# Side-chain swaps in a nanobody against an AlpA family phage regulatory protein

Target, an AlpA family phage regulatory protein from Actinomycetes (possibly a single domain): MMYEDLGNLRMLARYLVGPAEISKLLGVEANTVNVWKVRHADFPKPVRRLRSGDVWDVREIEAWAKSTGRQILAGHIPDVKSE

Starting nanobody (VHH): QVQLVESGGGLVQAGGSLRLSCAVSGRTFDIYAMGWFRQAPGKEREFVATIYWLSGNELYADSVKGRFTISRDTAKNMVFLQMNSLKIEDTALYYCAVRKKPSYPGSRDPSDYDYWGQGTQVTVSS

This is the structural model for those sequences.
Amino acid sequence: MMYEDLGNLRMLARYLVGPAEISKLLGVEANTVNVWKVRHADFPKPVRRLRSGDVWDVREIEAWAKSTGRQILAGHIPDVKSE
Amino acid sequence: QVQLVESGGGLVQAGGSLRLSCAVSGRTFDIYAMGWFRQAPGKEREFVATIYWLSGNELYADSVKGRFTISRDTAKNMVFLQMNSLKIEDTALYYCAVRKKPSYPGSRDPSDYDYWGQGTQVTVSS
Repeated sequence: MMYEDLGNLRMLARYLVGPAEISKLLGVEANTVNVWKVRHADFPKPVRRLRSGDVWDVREIEAWAKSTGRQILAGHIPDVKSE
Repeated sequence: QVQLVESGGGLVQAGGSLRLSCAVSGRTFDIYAMGWFRQAPGKEREFVATIYWLSGNELYADSVKGRFTISRDTAKNMVFLQMNSLKIEDTALYYCAVRKKPSYPGSRDPSDYDYWGQGTQVTVSS
């Protein structure tokens, strides 16, 4: 495995968040994420649904939050934007 | 840097089907979305479809909804475009593109995509 391949896998995995991570990121109660799933048709589609909870791409969550006027309180991962 | 290679284009009769493939290599750890665009002679490059890389959520141009399907294989770094019920007006050079900048909703604007392939020709005859 090339170093680049390992780095790619680790960075992709760091984008994945559950309801607890989203609630911390946006400063809301844990149940609020479940309410958003049901009541906001524009809320991002999860990457995967697990018995323990759904998993999202945090980049979609942050973009959605910004587009709907919500404040982002804490970064989940370091900024990896390409210039 | 990202490299994109399209394949699967060709000549097909109206009503037929083709499946395009796009292999993605290089710096792929921050891919946000993949898109298909097309350009007919004398026209601007136009949006066809996009797929969010991790979630798999799909967006389509109205002109292709119900006929085209975008998909991806994140393990193999590939994106696909299944084109059914092809029409003469679908004739174009089809490009695969990578978007790294997050957005909501997903972008249909070619200027928001960072890397492009060389394209694969699709020609639909009557």

The site spanned the target's helical residues N8, M11 and Y15, a second helical stretch from R59 to S67, and nearby loop and strand residues. The starting binder's CDR1 lay against target N8, M11 and R59, its CDR2 against Y15, K45, V47, D57 and E60, and its CDR3 against D42, A63 and W64. Numbering is sequential along each chain and follows no antibody scheme.

All structures and outcomes here were computed, and none was measured. Each round began from the best design so far, called the parent.

## Round 1: D30E/L54M/Y115R

The net prediction for D30E/L54M/Y115R was improved binding. In CDR2, L54 had rested against target Y15 and D57, whereas M54 reached L12 and L16 while keeping D57. Flexible methionine may fit this hydrophobic patch better. In CDR1, E30 lost the backbone hydrogen bond from D30 to target R59, but the backbones of G26 and T28 gained bonds to target N8. CDR3 position 115 made no lasting contact before or after. No swap was isolated, and all three passed into the new parent.

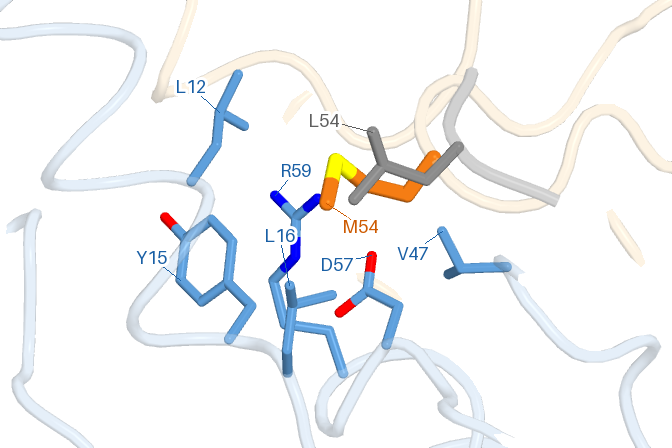
L54M, with the old side chain in gray, the new in orange, and target residues including L12, Y15, L16 and D57 in blue. Each close-up shows one of several predicted models, with close polar atoms joined by dashes; only those that persist from model to model count as bonds in the text.

## Round 2: I31D/M54I

For I31D/M54I, predicted binding strength fell sharply. CDR1 residue I31 had hydrogen-bonded to target R59 through its backbone, but D31 found no stable partner. I54 met target V47 in place of L12, L16 and D57. The binder shifted, and its G26 and T28 lost their bonds to target N8. Either the new charge or the branched side chain could have been responsible. The parent was kept.

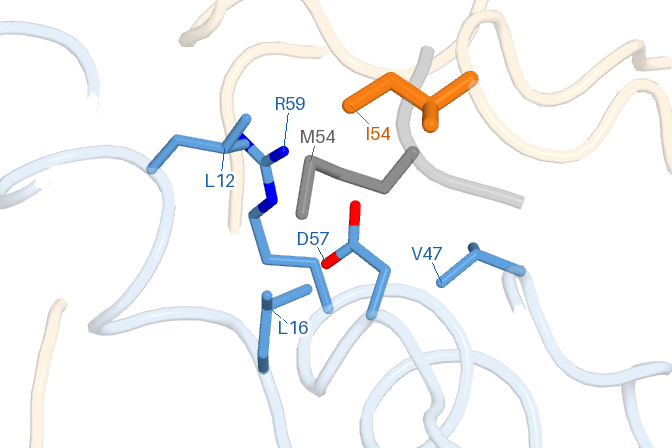
M54I beside target L12, L16, V47, D57 and R59.

## Round 3: T28S/F29L/E30D

The T28S/F29L/E30D variant was expected to bind far more weakly than the parent. It could not be placed reliably, so its contacts were unknown. In the parent's CDR1, T28 hydrogen-bonded to target N8, F29 nestled against N8, M11 and L12, and E30 grazed R59. Loss of the aromatic ring was a plausible cause, though not separable from the other swaps. None was retained.

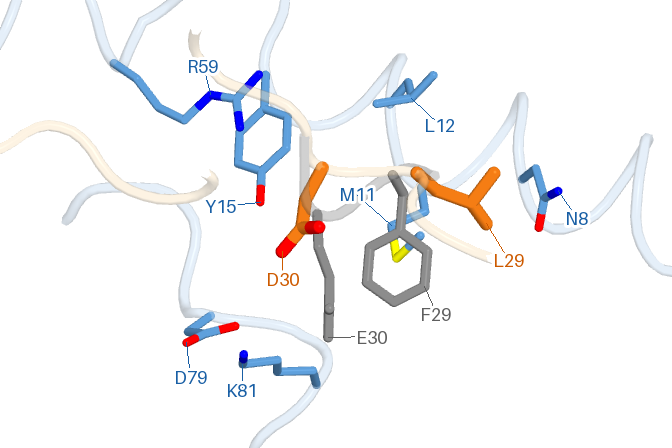
F29L and E30D with target residues including N8, M11, L12, Y15 and R59.

## Round 4: R27S/S55G

When modelled, R27S/S55G greatly underperformed the parent and was dropped. R27 in CDR1 had formed a salt bridge with target E83, while S55 in CDR2 had touched target V47 and hydrogen-bonded to E60. No dependable binding geometry emerged, perhaps because two acidic target residues lost polar partners at once.

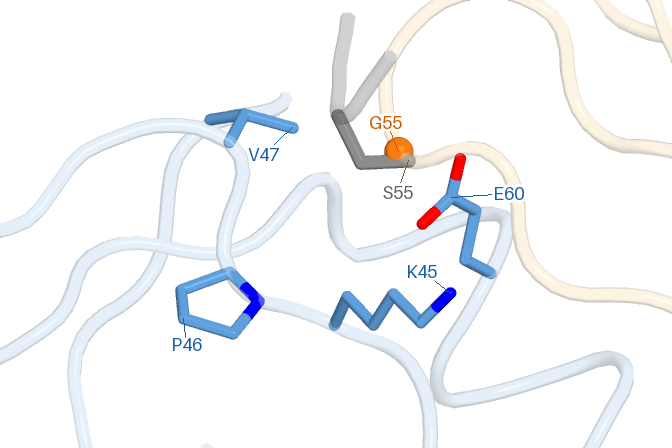
S55G near target K45, P46, V47 and E60.

## Round 5: Y32S/Y104L

With Y32S/Y104L, the binder was predicted to hold the target much less avidly. Y32 in CDR1 had covered target R59 and E60, but serine reached only R59. Y104 in CDR3 had hydrogen-bonded to the backbone of target D42 and lain against D42, A63 and W64, whereas leucine merely brushed K66. The binder moved and lost the bonds from its G26 and T28 to target N8. The smaller side chains probably could not replace the broad tyrosine surfaces, and the parent stood.

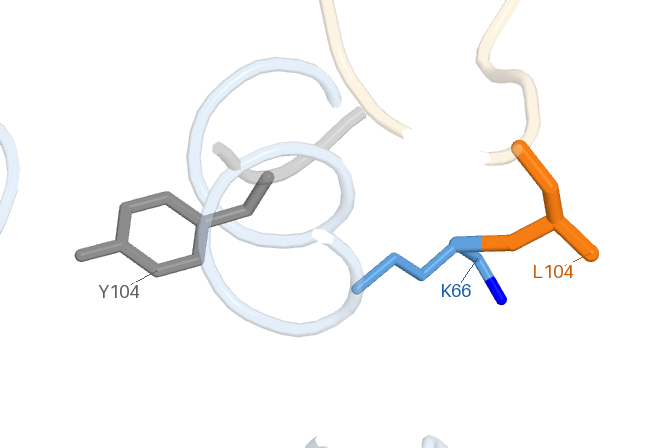
Y104L near target K66, with the old binder laid onto the new pose.

## Round 6: G26L/Y32D/N57M

The G26L/Y32D/N57M variant probably bound far less strongly, according to the prediction. It had no well-defined placement and was discarded. In the parent, the backbone of CDR1 residue G26 bonded to target N8, and CDR2 residue N57 leaned on target K45. Aspartate at binder position 32 would have put a negative charge near target E60, one possible liability among the three swaps.

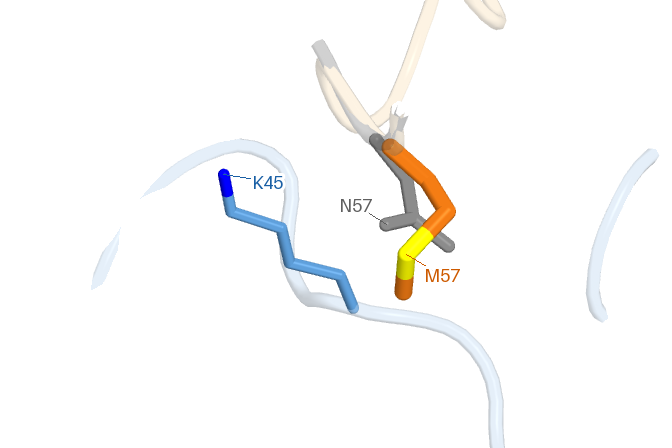
N57M beside target K45, with the variant laid onto the parent's pose.

## Round 7: F29L/S55L/K101T

The computed verdict on F29L/S55L/K101T was much poorer binding, and the parent remained. The swaps removed the ring that met target M11 and L12 and the hydroxyl that bonded to target E60. K101 in CDR3 had made no persistent contact, so the other two seemed likelier causes, although no trustworthy complex was available to check this.

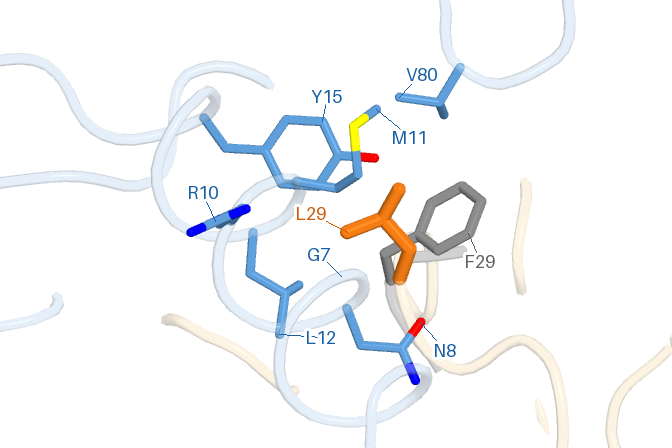
F29L among target N8, M11, L12, Y15 and V80, with the variant superposed on the parent's pose.

## Round 8: F29L/Y32W/S55I

For F29L/Y32W/S55I, modelled binding strength shrank greatly. Tryptophan kept binder position 32 aromatic but would have needed more room beside target R59 and E60. Isoleucine could not reproduce the serine's bond to target E60, and leucine offered less surface to M11 and L12. These explanations stayed tentative because the binder's orientation was uncertain. The variant was set aside.

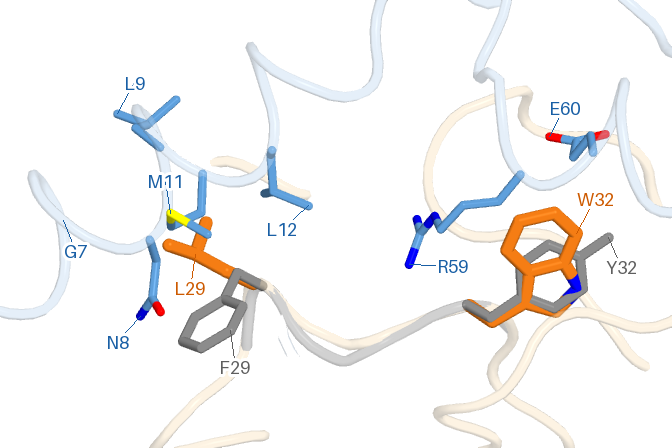
F29L and Y32W with target N8, M11, L12, R59 and E60, the variant overlaid on the parent's pose.

## Round 9: S55T/S103Y

Binding of S55T/S103Y was expected to be far weaker than the parent's, and neither swap was kept. Threonine preserved a hydroxyl but added a methyl group near target V47 and E60. In CDR3, a bulky tyrosine replaced a serine that had only skimmed target A63. Crowding at either position was conceivable, but without a reliable structure the contacts did not settle the cause.

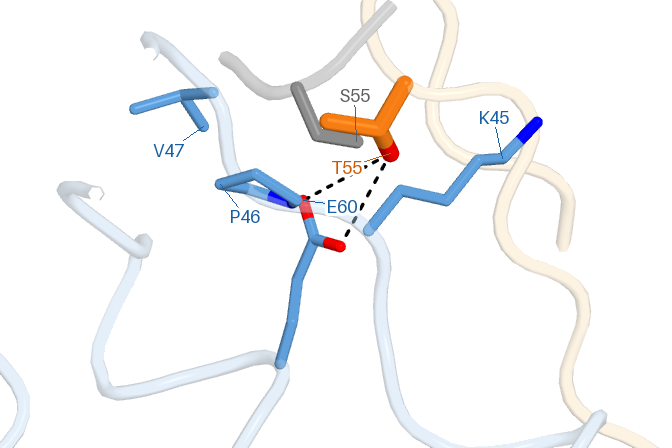
S55T beside target K45, P46, V47 and E60.

## Round 10: M54H/K101E

On computational assessment, M54H/K101E fell far short of the parent and found no convincing fit. Histidine is more polar and rigid than methionine and may have suited target L12 and L16 poorly. Binder K101 had no regular partner, although reversing its charge could have mattered at a site with several acidic residues. The parent was unchanged.

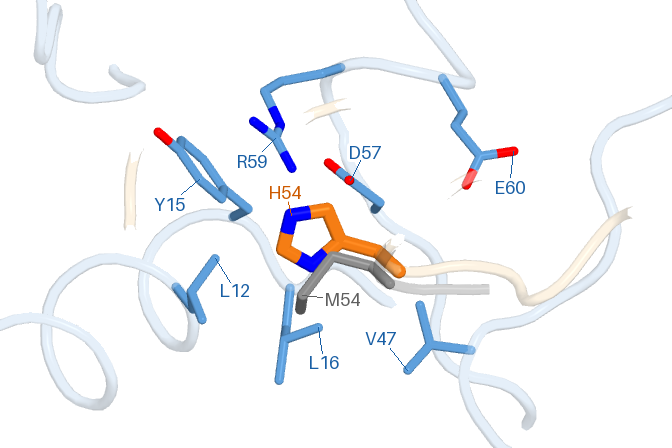
M54H near target L12, Y15, L16 and D57, with the variant laid onto the parent's pose.

## Round 11: T28I/G56R

With T28I/G56R, the binder was predicted to engage the target more avidly. I28 kept the backbone hydrogen bond to target N8 and exchanged threonine's side-chain bond for packing against the same residue, suggesting that the hydroxyl was dispensable. In CDR2, G56 had grazed target K45, and R56 made similarly faint contact with V47. These modest changes did not reveal which swap helped. The variant became the parent.

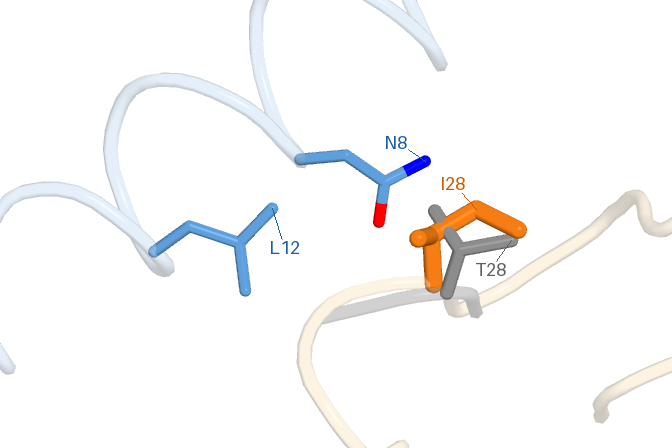
T28I beside target N8 and L12.

## Round 12: I31F/P102I

The I31F/P102I variant probably bound much less strongly, as modelled, and was not carried forward. Both positions had engaged target R59, I31 through its backbone and CDR3 residue P102 through packing. A larger side chain at 31 or the loss of proline's rigidity might have disturbed the loops around that arginine, but the new arrangement was unresolved.

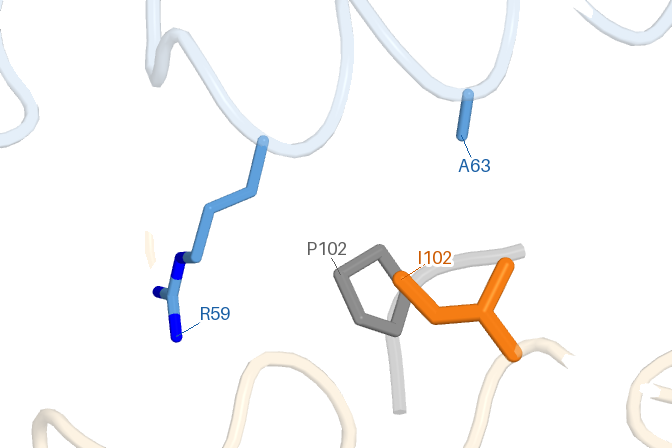
P102I near target R59 and A63, with the variant superposed on the parent's pose.

## Round 13: F29M/S55V

The overall prediction for F29M/S55V was much poorer binding, with no secure placement. In the parent, F29 lay against target M11, L12 and V80, and S55 bonded to target E60. Methionine kept hydrophobicity without a flat ring, and valine lacked a hydroxyl, so either loss could have contributed. The parent was retained.

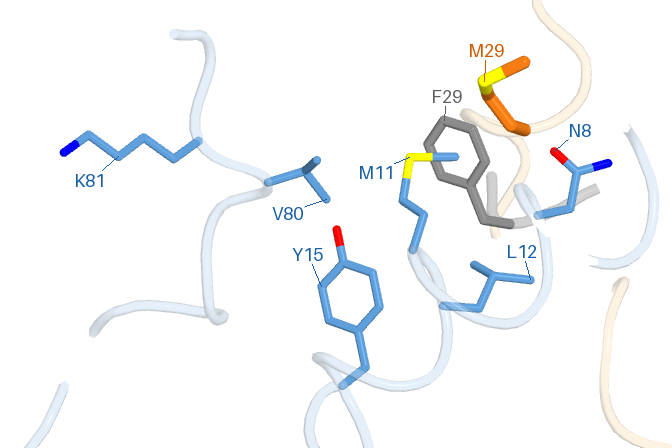
F29M among target N8, M11, L12, Y15, V80 and K81.

## Round 14: F29W/E30H

For F29W/E30H, predicted binding strength persisted at about the parent's level. W29 kept the contacts with target M11, L12 and V80 and the backbone bond to Y15. It lost the bond to target N8 but packed against N8 and E83. H30, like E30, stayed peripheral, and binder R27 gained a hydrogen bond to the backbone of target E83. A larger aromatic ring thus appeared tolerable, but the variant did not displace the parent.

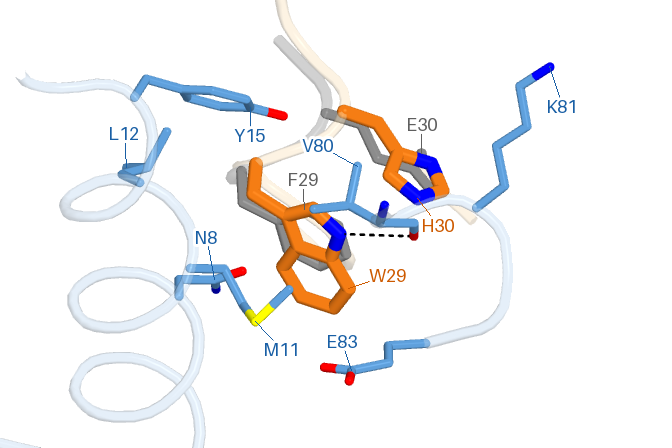
F29W and E30H with target residues including N8, M11, L12, V80 and E83.

## Round 15: K100I/Y104T

The K100I/Y104T variant was expected to bind more weakly than the parent and was not adopted. Y104 had bonded to the backbone of target D42 and contacted D42, P44, A63 and W64, whereas threonine scarcely reached A63. Binder P102 lost its contact with target R59, while binder P105 settled against target S67. CDR3 position 100 had no sustained contact in either form, making the missing tyrosine the likelier cause.

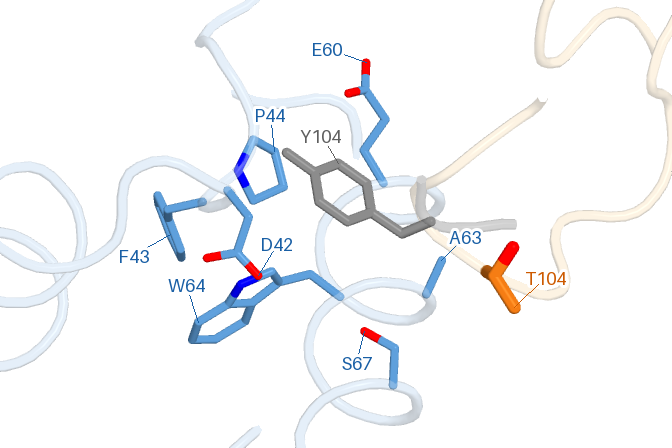
Y104T with target residues including D42, P44, A63, W64 and S67.

## Round 16: I31T/Y32L/M54S

When modelled, I31T/Y32L/M54S performed far below the parent and yielded no credible complex. Serine was probably too short and polar to replace methionine against target L12 and L16. The other swaps altered both CDR1 residues holding target R59, so the loss could not be assigned to one position. The parent stayed.

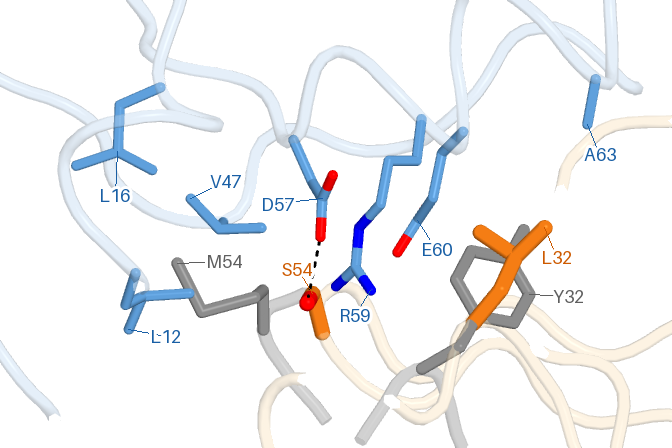
M54S and Y32L with target residues including L12, L16, D57, R59 and E60.

## The T28I/D30E/L54M/G56R/Y115R design

The best design combined the swaps of rounds 1 and 11. It was predicted to bind far better than the starting nanobody, and its interface was modelled with confidence.

Final sequence: QVQLVESGGGLVQAGGSLRLSCAVSGRIFEIYAMGWFRQAPGKEREFVATIYWMSRNELYADSVKGRFTISRDTAKNMVFLQMNSLKIEDTALYYCAVRKKPSYPGSRDPSDYDRWGQGTQVTVSS

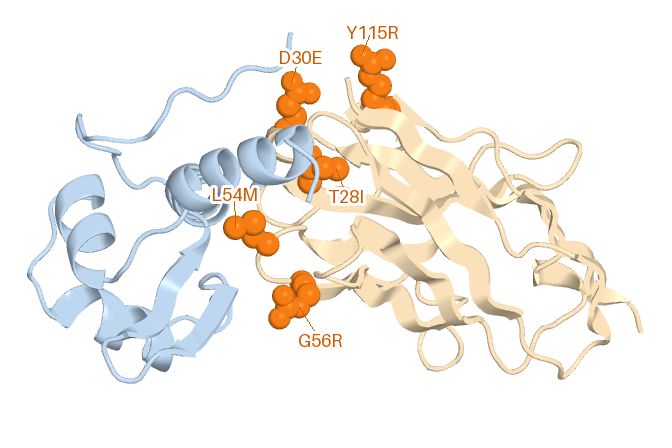
The whole final complex, with the target in pale blue, the binder in pale orange and side chains that differ from the start as orange spheres.

## What the target wants from a binder

Because swaps always came in groups, preferences at single positions are inferences. In CDR1, the predictions favored an aromatic residue at 29, phenylalanine or tryptophan, against target M11, L12 and V80. They also favored backbone bonds from binder positions 26 and 28 to target N8, with isoleucine accommodated at 28. The best design kept R27 paired with target E83, I31 bonded to target R59, and Y32 across target R59 and E60.

In CDR2, the predictions favored flexible, hydrophobic methionine at 54 against target L12 and L16, and a small serine at 55 bonded to target E60. Binder Y52 and N57 added packing against target E60 and K45, respectively. In CDR3, they favored P102 against target R59 and a tyrosine at 104 reaching target D42, P44, A63 and W64.

The predictions disfavored designs that removed the ring at binder position 29, replaced Y32 or Y104, altered I31 or S55, or put isoleucine, histidine or serine at 54. The lightly engaged or non-contacting binder positions 30, 56 and 115 appeared to leave more room for variation.